Mutating a nanobody against a GntR family transcriptional regulator

The target was a GntR family transcriptional regulator from Actinomadura, possibly a single domain of it.

Target sequence: MLITIDETLNIPLADQIAAAVRGAVIRGDFAPGDRLPPAREVATALGVNLHTVLRGYQQLREEGLVDMRRGRATTIAASADAAGLAITEHIRSLVDLARRSGLDEHDLHTAISRAFGTT

Starting nanobody, numbered sequentially along the chain: QVQLQESGGGLVQAGGSLRLSCAASGRTDSIYFMGWFRQAPGKEREFVAAINWDSGRAKYVDSVKGRFTISRDNSKNTVYLEMNSLKPEDTAVYYCGALGLSLFPVSEPGSYDYWGQGTQVTVSS

Modelled complex:
């Protein structure tokens, strides 16, 4: 399946690009030290503004997932933790589902505690 | 705009070895990953191995780890799959694929923009 940017979504394009990079790290397609595609090449391939791709890369840098330095290729940070990143993404999805279902934080704590107890 | 040509398939006894090659030509400067997939009769094309063209880092399906090695020679625009300790279960048509946008999952055939014609590997017991 191709990764696509969907301008009709109510998600900023930069956030979609950052999510695609996070997914690539979670899947193990990229590992610490690996170079990301140059932002200009991504912009051309996706048909989006270069500044949008750079904004997505900047967000990843602020999260500690990539190293962006002047005059150097953007790389996956040495401290990147694919397992921790995957857990964080699953928690985000869980919280979103809980909110749509009328569950609160206490309900989630109870469910998590129960899950640890059953296995 | 990228053309891929596989070679090196054939018939081999179980426990034997083969080396597959995939030569890329055309607009090869846009390739970020090269991958090997295989398709047995009646089955879907499945992931075998992929290599990051820039770093040389490889990824394998679990069933081939320790037996298969993917490598590349950037000067020849060629990727290789060295297959050792072959089993009858490895019998399939092996396809080389090229992925231009490296943000797509390397283990999904749908991520790949270009494909070779395939080369048959048959492992007899």
């Amino acid at each position: 399946m191709l990764i696509t940017i969907d301008e009709t979504l109510n998600i900023p394009l930069a956030d979609q690009i950052a999510a695609a990079v996070r997914g690539a790290v979670i899947r193990g397609d990229f590992a610490p030290g690996d170079r990301l595609p140059p932002a200009r090449e991504v912009a051309t391939a996706l048909g989006v503004n270069l500044h949008t791709v750079l904004r997505g890369y900047q967000q990843l840098r602020e999260e500690g997932l990539v190293d962006m330095r002047r005059g150097r290729a953007t790389t996956i940070a040495a401290s990147a933790d694919a397992a921790g990143l995957a857990i964080t993404e699953h928690i985000r999805s869980l919280v979103d589902l809980a909110r749509r279902s009328g569950l609160d934080e206490h309900d989630l704590h109870t469910a998590i505690s129960r899950a640890f107890g059953t296995t | 705009q990228v053309q891929l040509q596989e070679s090196g398939g054939g018939l081999v006894q179980a426990g034997g070895s083969l080396r597959l090659s995939c030569a890329a030509s055309g607009r090869t400067d846009s390739i970020y990953f090269m991958g090997w997939f295989r398709q047995a009769p009646g089955k879907e094309r499945e992931f075998v191995a992929a290599i990051n063209w820039d770093s040389g880092r490889a990824k394998y399906v679990d069933s081939v780890k320790g037996r298969f090695t993917i490598s590349r020679d950037n000067s020849k625009n060629t990727v290789y799959l060295e297959m050792n300790s072959l089993k009858p279960e490895d019998t399939a048509v092996y396809y080389c694929g090229a992925l231009g946008l490296s943000l797509f999952p390397v283990s999904e055939p749908g991520s790949y923009d270009y494909w070779g014609q395939g080369t048959q590997v048959t492992v007899s017991s």

Every gain, loss or lack of change described here is a computed estimate, as is every structure, and none was measured.

The first mutant changed F to L at position 33, in CDR1 of the nanobody, where the ring lay against target F30. It was expected to be a weaker binder than the starting design, which remained the template. No reliable pose emerged, so the contacts of L33 were unknown. A smaller aliphatic side chain may have covered F30 less well while offering nothing in exchange.

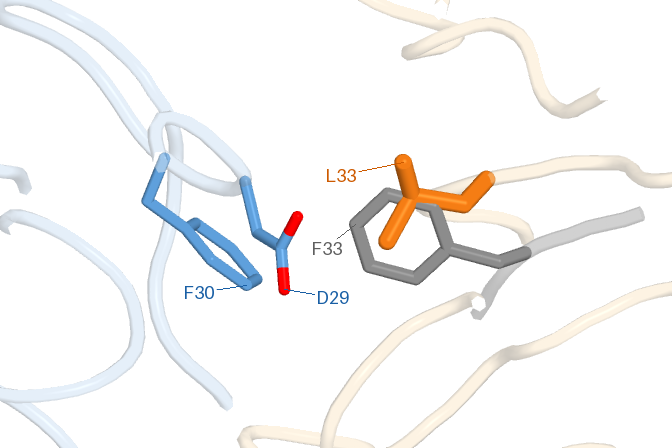
F to L at position 33 near target D29 and F30, with the old side chain gray, the new one orange and target residues blue. The close-ups each come from a single predicted structure, whose polar contacts are dashed; the discussion ignores those that don't recur across predictions.

In CDR3, S102 also rested on target F30. With S to G at position 102, the mutant was expected to bind about as well as the template, and it was set aside. G102 only grazed target F30 and P37, while binder Y32 picked up a contact with P38. The serine hydroxyl apparently contributed little beside these nonpolar residues.

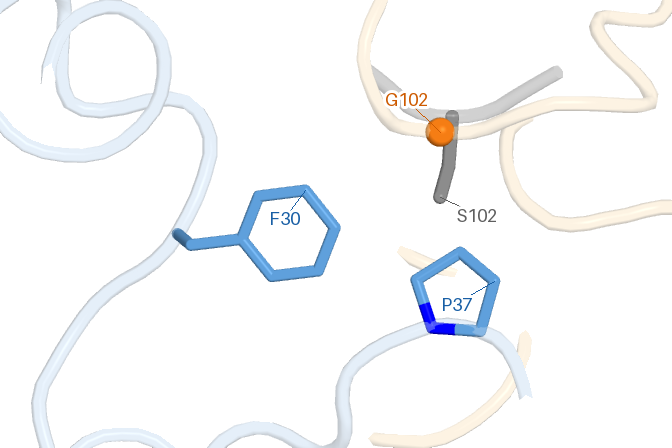
S to G at position 102, with target F30 and P37.

Two mutations came together next, D to G at position 54 and L to R at position 103. D54, in CDR2, had formed a salt bridge with target R35. L103, in CDR3, had sat against target I3 and V21, with its backbone hydrogen-bonded to R27. A much weaker binder was expected, and the pair was dropped. The complex could not be modelled with confidence. Losing a salt bridge and pushing a charge into a hydrophobic patch could each have been costly, but their shares could not be separated.

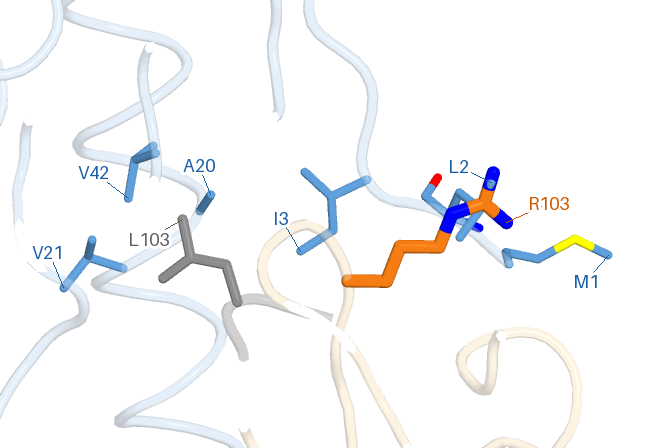
L to R at position 103, overlaid on the template's pose, with target M1, L2, I3, A20, V21 and V42.

Another mutant combined F to Y at position 33 with P to G at position 105, replacing the ring on target F30 and a CDR3 proline that leaned on target R27. This was expected to be a weaker binder, so the template stood. Neither new residue could be placed reliably. Glycine may have loosened the loop, or the added hydroxyl may have fitted poorly beside F30.

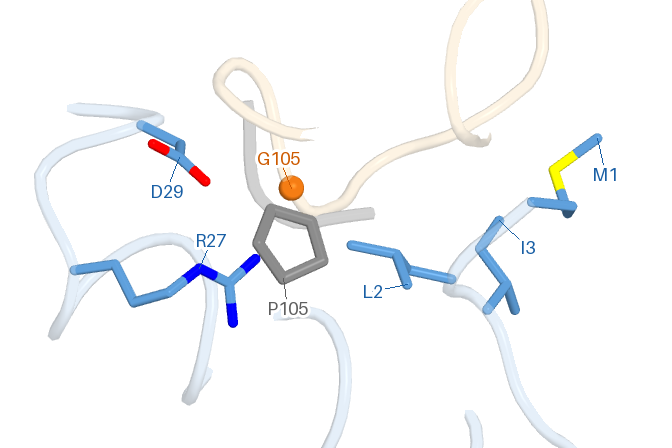
P to G at position 105, with target M1, L2, I3, R27 and D29.

The proline against target R27 was then changed alone, P to S at position 105. The prediction was for a weaker binder, and P105 stayed. There was no trustworthy pose to inspect. Proline restricts the backbone, and it plausibly held CDR3 in a shape that let its neighbors, L103 and V106, make their backbone hydrogen bonds to target R27 and D29.

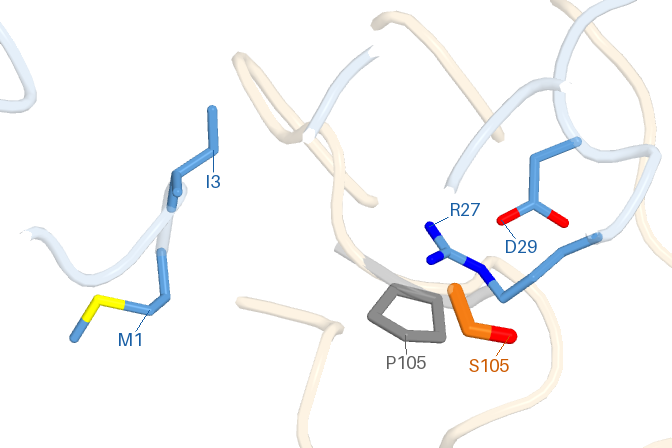
P to S at position 105, with target M1, I3, R27 and D29.

L101, in CDR3, only brushed target A45. The mutant carrying L to W at position 101 was expected to be a stronger binder and became the template. W101 lay against target P37, P38 and E41, although binder F104 lost its contact with L2. The broad indole probably covered surface that leucine could not reach, and proline rings make good partners for an aromatic face.

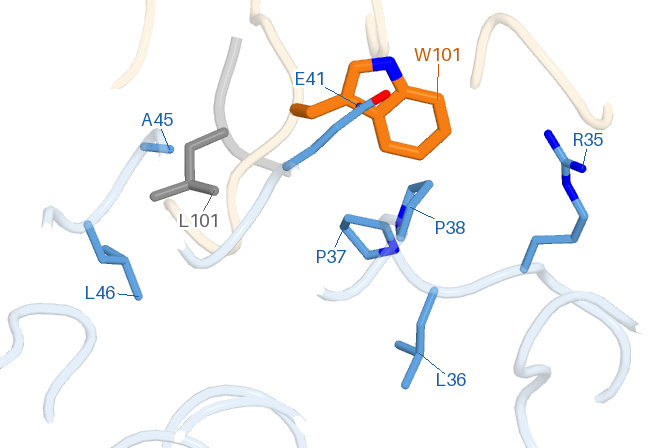
L to W at position 101, with target R35, L36, P37, P38, E41, A45 and L46.

On this template, Y to W at position 32 was paired with F to D at position 104. Y32, in CDR1, had touched target F30 and P37 and hydrogen-bonded to the backbone of R35, while F104, in CDR3, had rested on L46. The double mutant was expected to be a stronger binder, and both mutations were carried forward. W32 stretched along target R35, L36, P37 and P38 and made a hydrogen bond to E41. D104 sat against target M1, L2 and I3, hydrogen-bonding to the backbone of L2 and I3. An indole NH suits a glutamate, and a carboxylate suits exposed backbone amides, so either mutation or both could have supplied the gain.

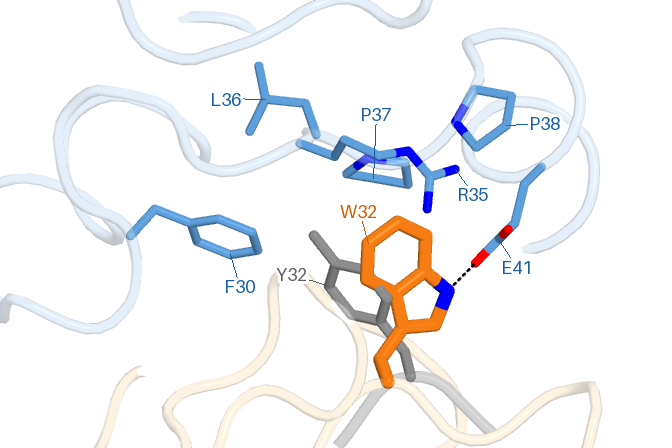
Y to W at position 32, with target F30, R35, L36, P37, P38 and E41.

The next mutation was F to R at position 33, where the ring still lay on target F30. Expected binding was essentially unchanged, and the template kept F33. R33 hydrogen-bonded to the backbone of target D29. Binder W101 gained contacts with target R35, L36 and P37, while W32 lost those with R35, L36 and P38. The changes looked like an even trade, with a polar bond replacing ring contact and one tryptophan taking ground from the other.

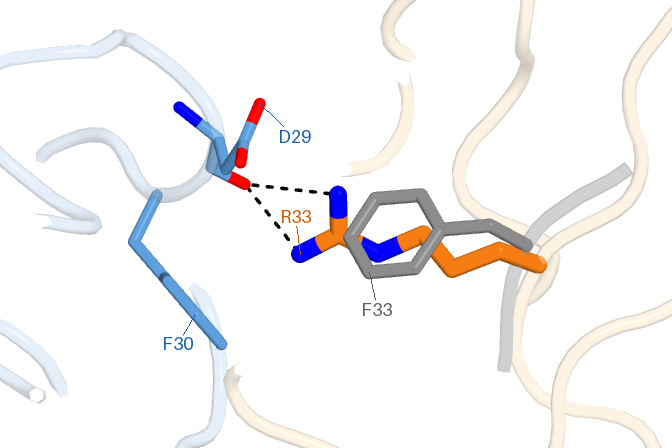
F to R at position 33, with target D29 and F30.

P to W at position 105 was tried together with E to L at position 108, both in CDR3. P105 had been in contact with target I3 and R27, and E108 with L2. The result was expected to be a far weaker binder and was discarded. W105 kept R27 but not I3, and L108 found no lasting partner. Nearby, binder W101 gained target L2 and lost A45, L103 gained I3 and lost P37, and D104 lost M1. This reshuffling suggested a disturbed loop, consistent with a structural role for the proline, though L108 may have contributed.

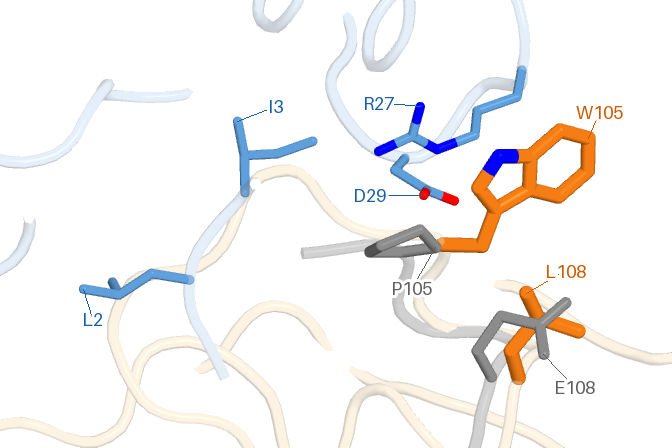
P to W at position 105 and E to L at position 108, with target L2, I3, R27 and D29.

A further pair was N to E at position 52 and P to K at position 105. N52, in CDR2, had made only glancing contact with target F30 and D34, and P105 lay on I3 and R27. Here the expectation was a much weaker binder, and neither mutation was kept. No dependable pose was obtained. Besides removing the proline, the pair could have brought like charges together, binder E52 near target D34 and binder K105 near target R27.

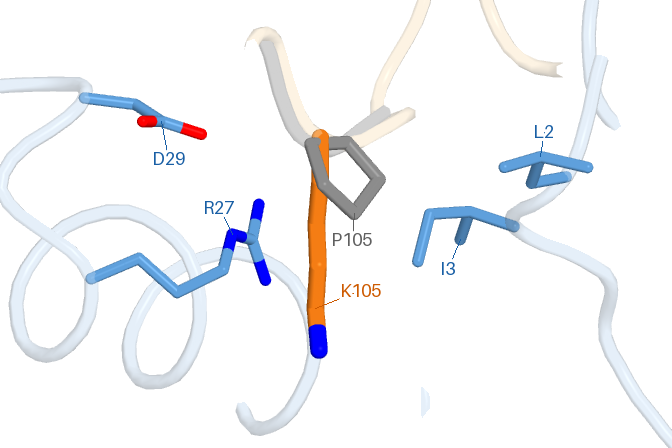
P to K at position 105, overlaid on the template's pose, with target L2, I3, R27 and D29.

D to S at position 54 altered only the residue that formed the salt bridge with target R35. The mutant was expected to be a weaker binder, so D54 was retained. S54 hardly reached R35, and a new contact between binder W101 and target P37 did not compensate. A short, neutral hydroxyl was probably a poor substitute for a carboxylate opposite arginine.

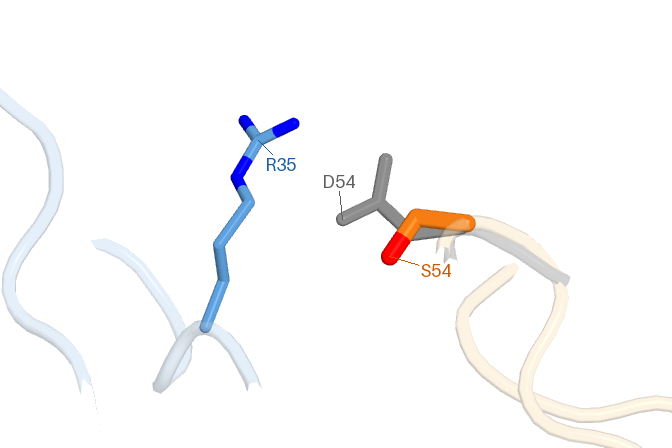
D to S at position 54, with target R35.

Binder E108 lay against target L2. After E to T at position 108, the mutant was expected to be neither a stronger nor a weaker binder, and the template was left alone. T108 touched L2 as the glutamate had, suggesting that this contact did not need a negative charge.

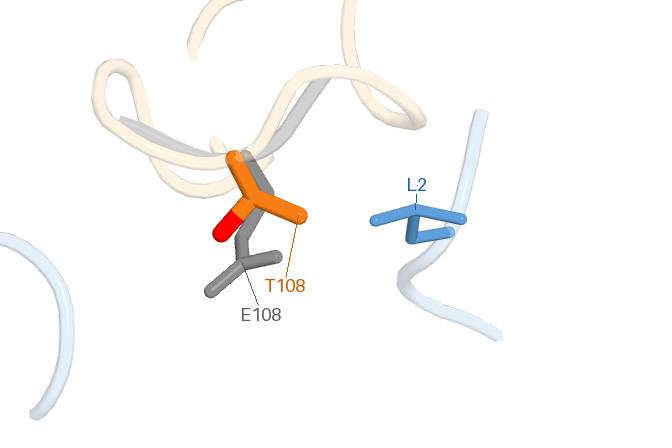
E to T at position 108, with target L2.

By this stage, binder S102 only skimmed target F30. Changing S to A at position 102 gave what was expected to be a stronger binder, which took over as the template. A102 settled against target F30 and P37, while neighboring binder L103 gave up P37. A methyl group seemed to suit this small nonpolar space better than a hydroxyl. That would also explain why glycine, which removed the hydroxyl but filled nothing, had made no difference earlier.

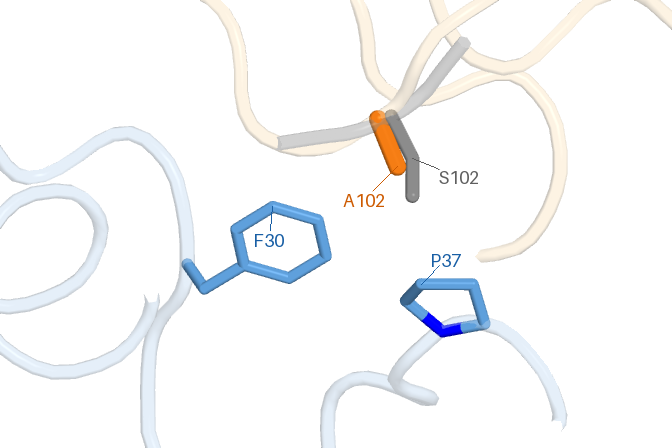
S to A at position 102, with target F30 and P37.

Farther along CDR3, G110 made marginal contact with target M1 and L2. G to K at position 110 left the expected binding about level and was not adopted. K110 rested on L2, and binder S55 gained a hydrogen bond to target D34. These added contacts did not explain the lack of change.

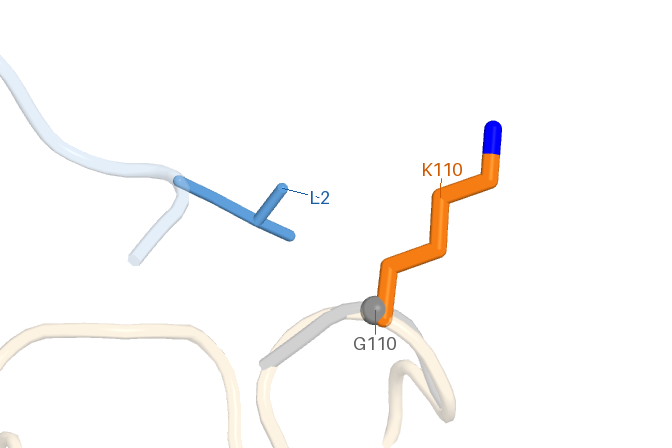
G to K at position 110, with target L2.

F to R at position 33 was then made on the template carrying A102, again replacing the ring on target F30. This time a stronger binder was expected, and the mutant became the template. R33 lay against target D29 and hydrogen-bonded to its backbone. Binder L103 gained target F30 and P105 gained L2, while A102 lost F30, D104 lost side contact with I3, and D54 lay less closely against R35. Arginine could offer a polar bond that leucine could not, and L103 may have made up for the missing ring. Only A102 distinguished this mutant from the earlier R33 mutant, so the benefit appeared to depend on that residue.

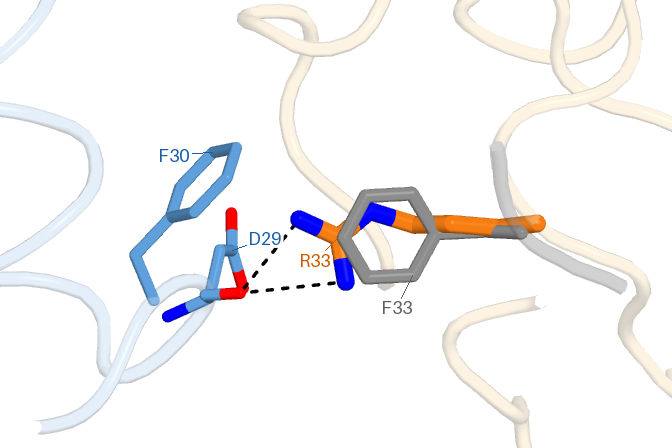
F to R at position 33 in the A102 template, with target D29 and F30.

Binder D54 still held its salt bridge to target R35 when D to Y at position 54 was introduced. This mutant was expected to be a weaker binder and was not kept. Y54 made only faint contact with R35. An aromatic ring can stack on arginine, but the failure of both serine and tyrosine to match aspartate suggested that charge mattered here.

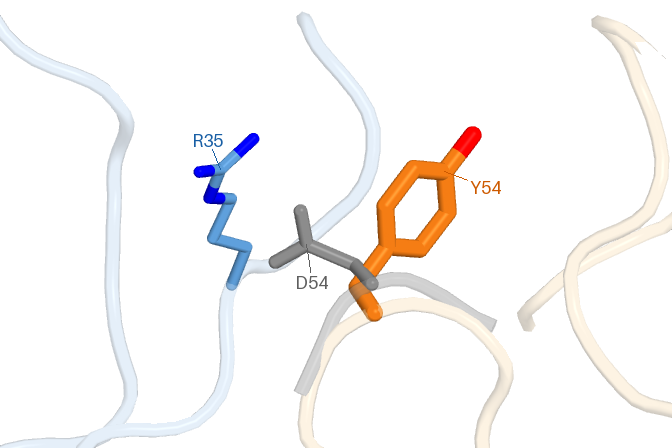
D to Y at position 54, with target R35.

The best design carried W32, R33, W101, A102 and D104. It was expected to be a far stronger binder than the starting nanobody, and its interface was predicted with confidence.

Final sequence: QVQLQESGGGLVQAGGSLRLSCAASGRTDSIWRMGWFRQAPGKEREFVAAINWDSGRAKYVDSVKGRFTISRDNSKNTVYLEMNSLKPEDTAVYYCGALGWALDPVSEPGSYDYWGQGTQVTVSS

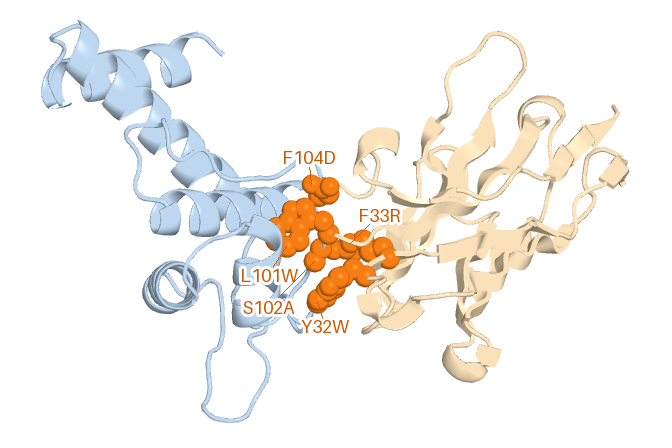
The whole final complex, with the target pale blue, the binder pale orange and side chains that differ from the start as orange spheres.

For this target, the predictions favored a nonpolar center made largely by CDR3. Position 101 suited a large aromatic residue, with W101 ending up against target M1, V42, A45 and L46 and hydrogen-bonded to the I3 backbone. Position 102 suited a small nonpolar residue against P37, and L103 covered V21 and F30. P105 lay on L2, I3 and R27, and every mutant lacking it was expected to be a weaker binder, though only serine was tried alone. W32, on target L36, P37 and E41, and D104, bonded to the L2 and I3 backbone, were favored as a pair.

Around that center, the favored design matched the target's charges and backbone. Binder D54 paired with target R35, R57 with D34 and K59 with D29, although the latter two were never varied. R33 and the backbone of V106 bonded to target D29, and K59 and the backbone of L103 bonded to R27, with R33 helping only once A102 was present. Positions 108 and 110 tolerated threonine and lysine, respectively, without gain. The predictions argued against removing the charge at 54, replacing the proline at 105 or putting leucine at 33 and, less certainly, against arginine at 103 or glutamate at 52.